# Mutations in a minibinder against a Saccharopolyspora anti-sigma factor antagonist

The target was the anti-sigma factor antagonist from Saccharopolyspora.

Target sequence: MSTFTGSSEPAAPLSVATRWLDRVLLMEVAGEIELINAPRVESAIMEAFDERPAVLILDFSGVTFLSSAGLAVLVRSRNRAGDDIAFRVVVDGPATARPIQLTGLDQEIEVFSTRDQAVAVDAGS

Starting binder sequence: GKEETKKLLKELIKALKKFKELLKDENDKLYTTYALLAVKRVLKEGTDKAKSLIRMLKRDFINTLGHAAHSPDKDLKNTYFKIVDIMDKIIA

All structures and binding effects described here were predicted by computation rather than measured in a laboratory.

## R59→A

With the starting binder as the template, R59→A in helix 3 was predicted to be very harmful. The arginine had formed a salt bridge with target E32 and rested against target F65. Alanine offers neither the charge nor the reach for these contacts, a likely explanation, although the variant could not be placed reliably on the target.

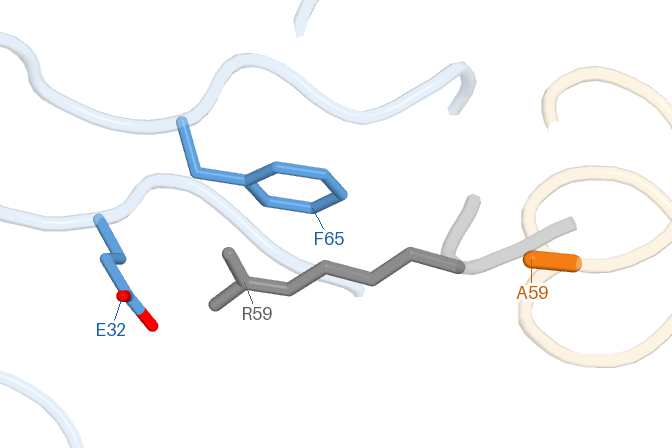
R59→A beside target E32 and F65, with the old side chain in gray, the new one in orange and target residues in blue. Dashes in these pictures mark polar contacts in a single prediction; the description keeps to bonds found in a majority of the models.

## S52→F

The helix 3 mutation S52→F gave a much poorer predicted binder. Serine had made no consistent contact with the target, and the variant had no dependable binding geometry. The large ring may have crowded its surroundings, but the contacts did not establish a cause.

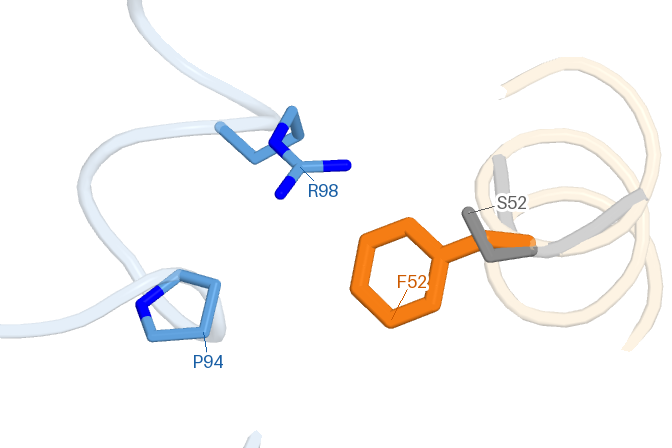
S52→F superimposed on the template's pose, near target P94 and R98.

## Y31→W

The variant carrying Y31→W in helix 2 was expected to be a far weaker binder. Tyrosine had lain against target L35, S68 and A69, whereas tryptophan yielded no convincing complex. Both residues are aromatic, so this site may have depended on the size or shape of the ring.

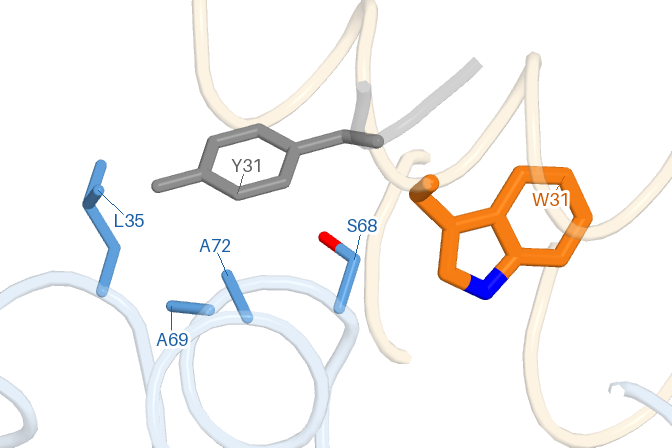
Y31→W with target L35, S68, A69 and A72.

## R59→L

The R59→L variant was inferior to the template by the score. Leucine kept no steady target contact, giving up both the salt bridge to E32 and the packing against F65. Together with the alanine result, this suggested that the position needed a long, positively charged side chain.

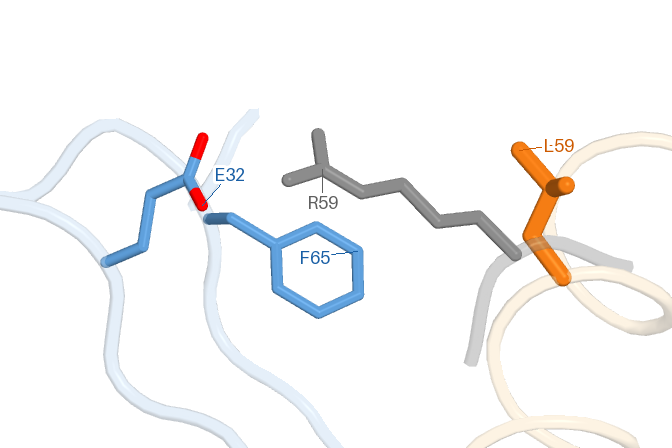
R59→L with target E32 and F65.

## L37→Y

In helix 2, L37→Y was predicted to be strongly harmful. Leucine had only grazed target L102 and T103, yet the tyrosine variant could not be positioned with confidence. Such marginal contacts did not account for the loss; there may have been too little room for a rigid ring.

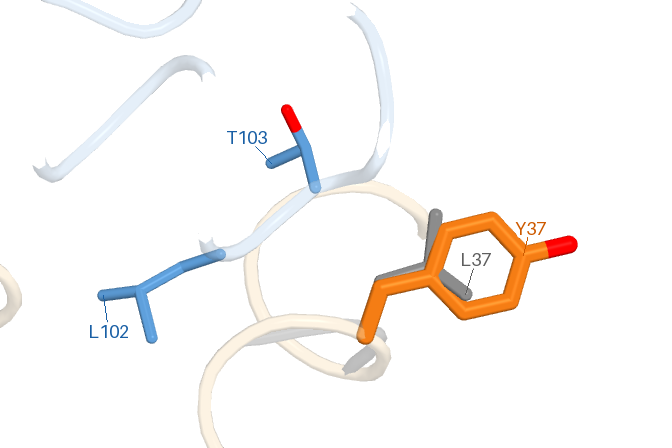
L37→Y overlaid on the template's pose, beside target L102 and T103.

## L37→W

The mutation L37→W produced a much poorer predicted binder. The light contact with target L102 and T103 again gave way to an uncertain complex. The two aromatic substitutions pointed to a size limit, either at the interface or within the binder's own fold.

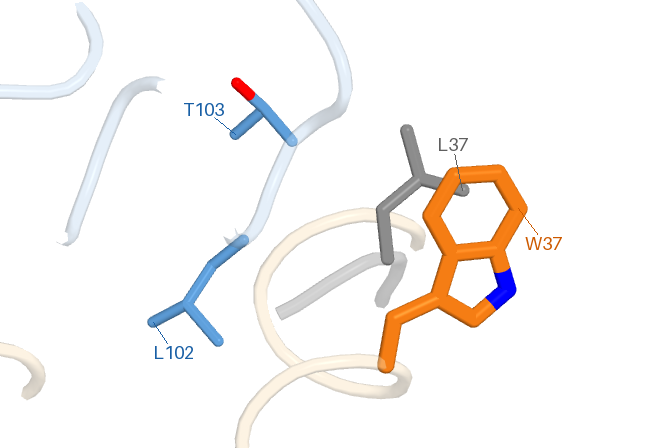
L37→W with target L102 and T103.

## Y34→E

The Y34→E variant was far inferior by the score. This helix 2 tyrosine had contacted target S68, L71, A72 and T103, and no reliable arrangement emerged with glutamate. Burying a carboxylate against that uncharged, partly hydrophobic patch would probably have cost hydration without supplying a charged partner.

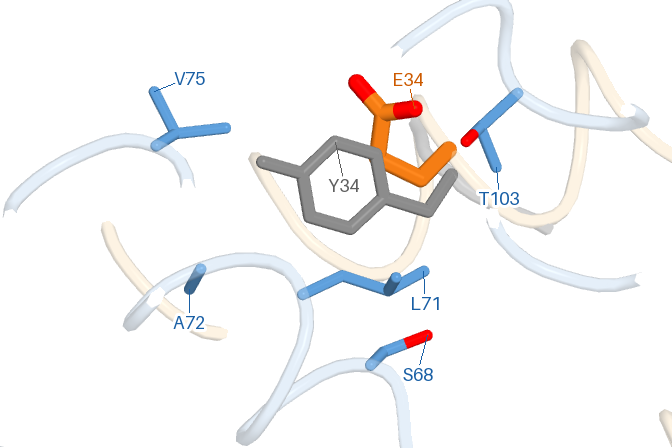
Y34→E laid over the template's pose, with target S68, L71, A72, V75 and T103.

## Y34→L

The mutation Y34→L was predicted to be helpful. Leucine retained the contacts with target S68, L71 and T103, while target A72 was now met by binder L30 and Y31 instead. Binder N27 gained a hydrogen bond to target R76, and binder M56 lost contact with target R98. The smaller nonpolar side chain may have let helix 2 settle more closely. This variant became the template.

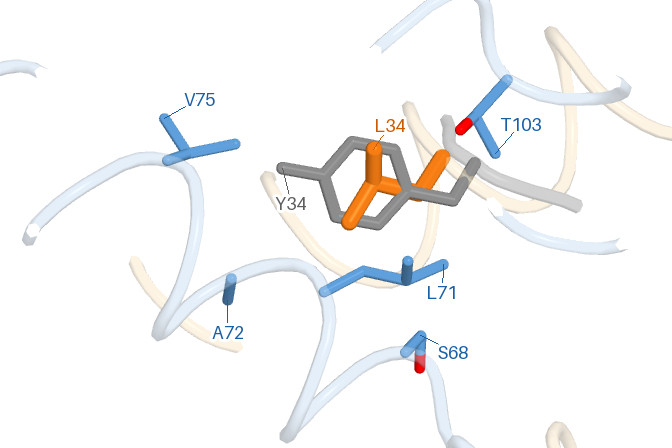
Y34→L with target S68, L71, A72, V75 and T103.

## L34→T

Made on the new template, the L34→T variant was expected to be a much weaker binder. Leucine had fitted against target S68, L71 and T103, but threonine gave no trustworthy placement. Shorter, polar and branched near the backbone, it probably covered the patch poorly and may also have weakened the helix.

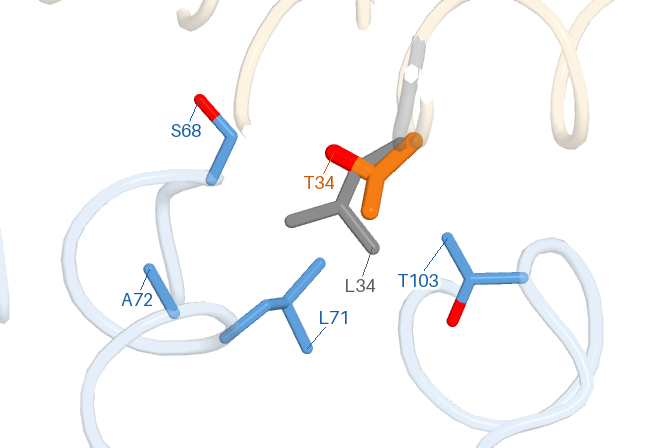
L34→T superimposed on the template's pose, with target S68, L71, A72 and T103.

## D60→T

In helix 3, D60→T was predicted to be very harmful. Aspartate had formed hydrogen bonds to both the backbone and the side chain of target S68. Threonine still touched target S67 and S68 but made neither bond, suggesting that the carboxylate's hydrogen bonding mattered more than simply occupying the space.

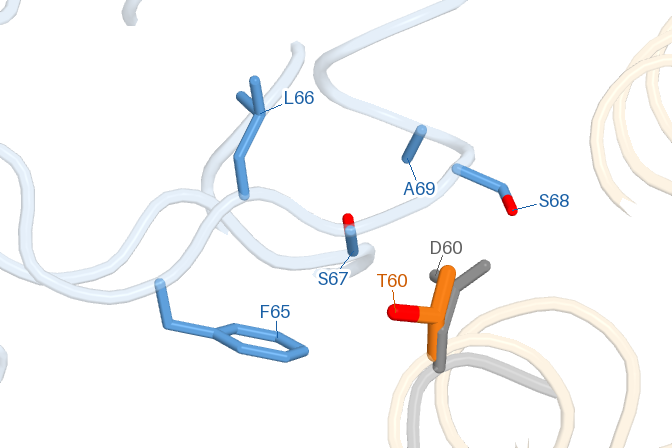
D60→T with target F65, L66, S67, S68 and A69.

## A38→L

The helix 2 mutation A38→L gave a poorer predicted binder. Both side chains met target L102, but the variant lost a salt bridge between binder E45 and target R98. The added bulk found no new partner and may have nudged the neighboring surfaces apart.

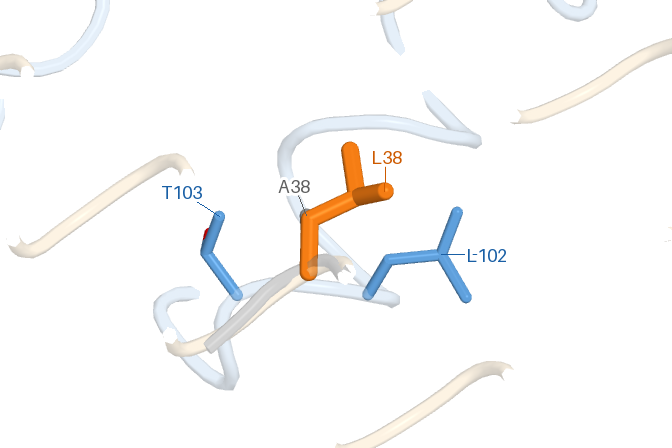
A38→L with target L102 and T103.

## L53→D

The variant carrying L53→D in helix 3 was expected to be a much stronger binder. Leucine had merely leaned against target R98; aspartate formed a salt bridge with it and also contacted target L102. Binder V42 gained contact with L102 too, while binder K49 came near the like-charged R98. Pairing the exposed charge of arginine with an acid plausibly drove the gain and outweighed any repulsion. The mutation joined Y34→L in the template.

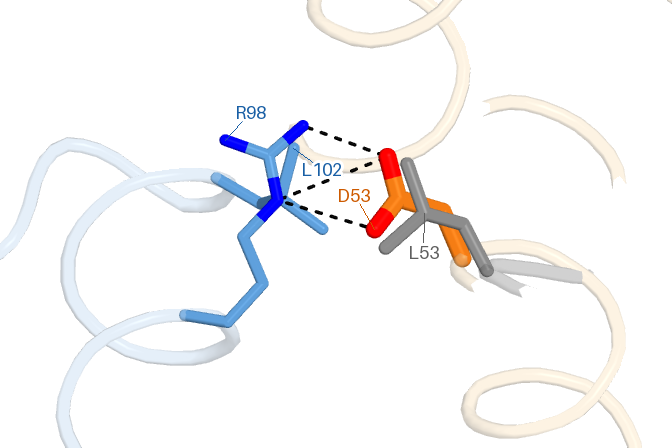
L53→D with target R98 and L102.

## A35→I

The A35→I variant was superior by the score. Alanine at this helix 2 position had made no lasting target contact, whereas isoleucine reached target S68. The larger side chain probably extended the packing already supplied by binder Y31 and L34. This mutation was also carried into the template.

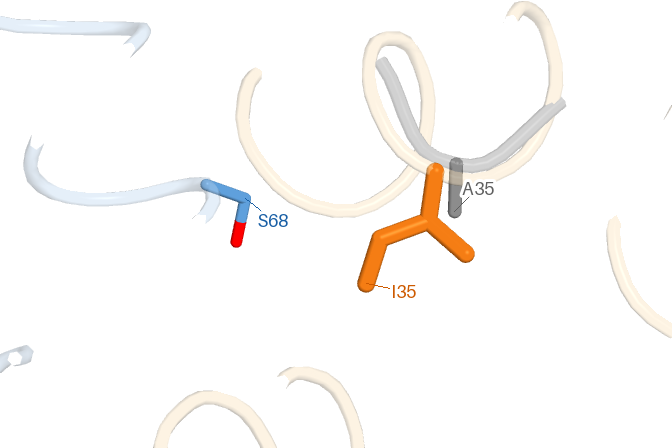
A35→I with target S68.

## R41→Q

In helix 2, R41→Q was predicted to be harmless, leaving the variant about level with the template. Glutamine lay against target L102 as arginine had, although binder N63 lost a hydrogen bond to target E34. A positive charge at position 41 therefore seemed dispensable in this background. The template kept arginine.

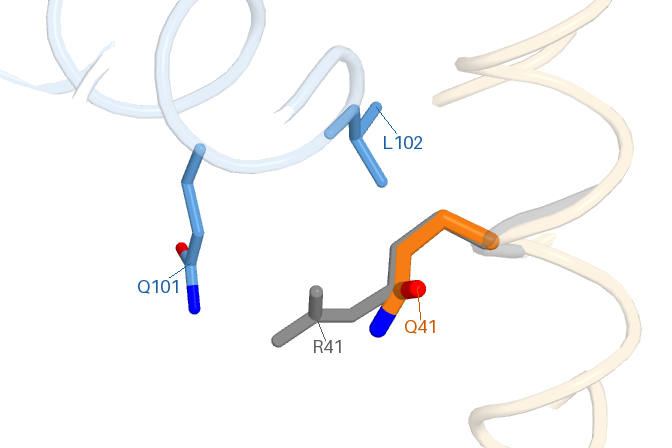
R41→Q with target Q101 and L102.

## L34→H

The mutation L34→H yielded a poorer predicted binder. In the current template, leucine contacted target S68, L71, A72 and T103. Histidine kept L71 and A72 and made a hydrogen bond to the S68 backbone, but lost T103, while binder I35 lost its contact with target S68. The new bond apparently did not repay the disturbed packing.

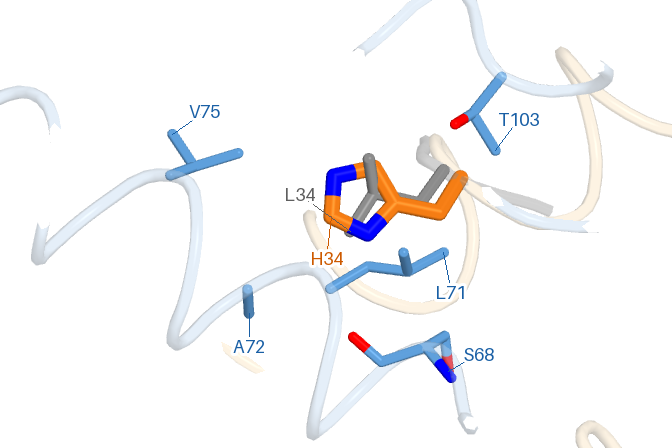
L34→H with target S68, L71, A72, V75 and T103.

## D60→P

The D60→P variant was expected to be a weaker binder. Proline rested against target F65 and S67, without aspartate's hydrogen bonds to target S68. Binder L34 and I35 also lost contact with S68, and binder R59 lost a salt bridge to target E34. In exchange, binder M56 reached target R98, and binder N63 touched target E34 and hydrogen-bonded to the backbone of target L35. These gains seemed insufficient to replace the hold on S68.

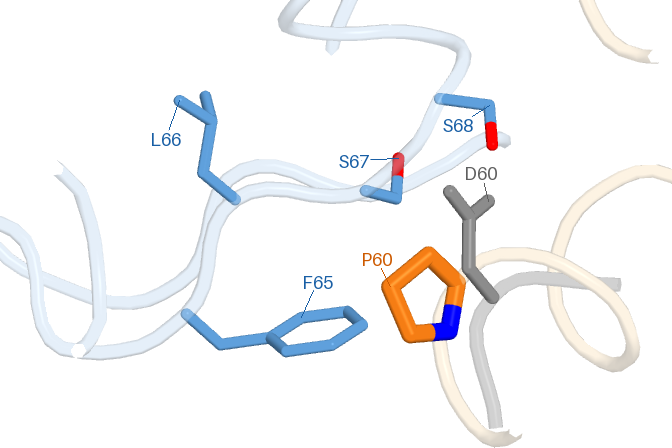
D60→P with target F65, L66, S67 and S68.

## Y34→L, L53→D and A35→I together

The best design carried these three mutations. It was a far better predicted binder than the starting sequence, and its interface was modelled with confidence.

Final binder sequence: GKEETKKLLKELIKALKKFKELLKDENDKLYTTLILLAVKRVLKEGTDKAKSDIRMLKRDFINTLGHAAHSPDKDLKNTYFKIVDIMDKIIA

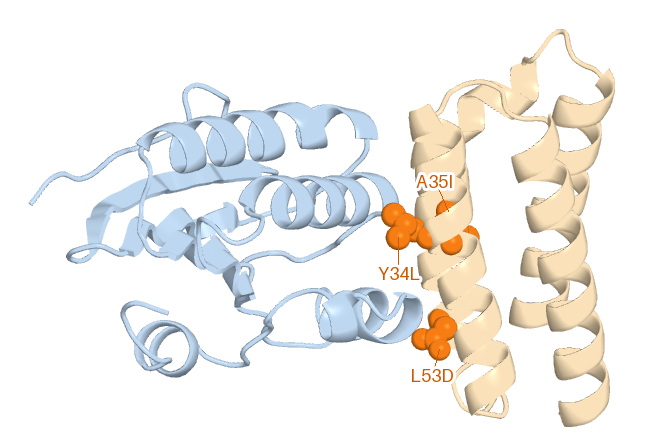
The whole final complex, with the target in pale blue, the binder in pale orange and side chains that differ from the start as orange spheres.

## What the predictions favored

On binder helix 2, the predictions favored closely fitted packing against target S68, L71, A72 and T103, with leucine at position 34 flanked by Y31 and I35. A small residue suited position 38, opposite target L102, while position 41 accepted arginine or glutamine.

On binder helix 3, they favored specific polar partners: D53 for target R98, R59 for target E32 and E34, and D60 for hydrogen bonds to target S68.

They disfavored glutamate, threonine or histidine at binder position 34, larger side chains at 31 and 38, aromatic rings at 37 and 52, and replacements that removed the charge of R59 or the hydrogen bonds of D60.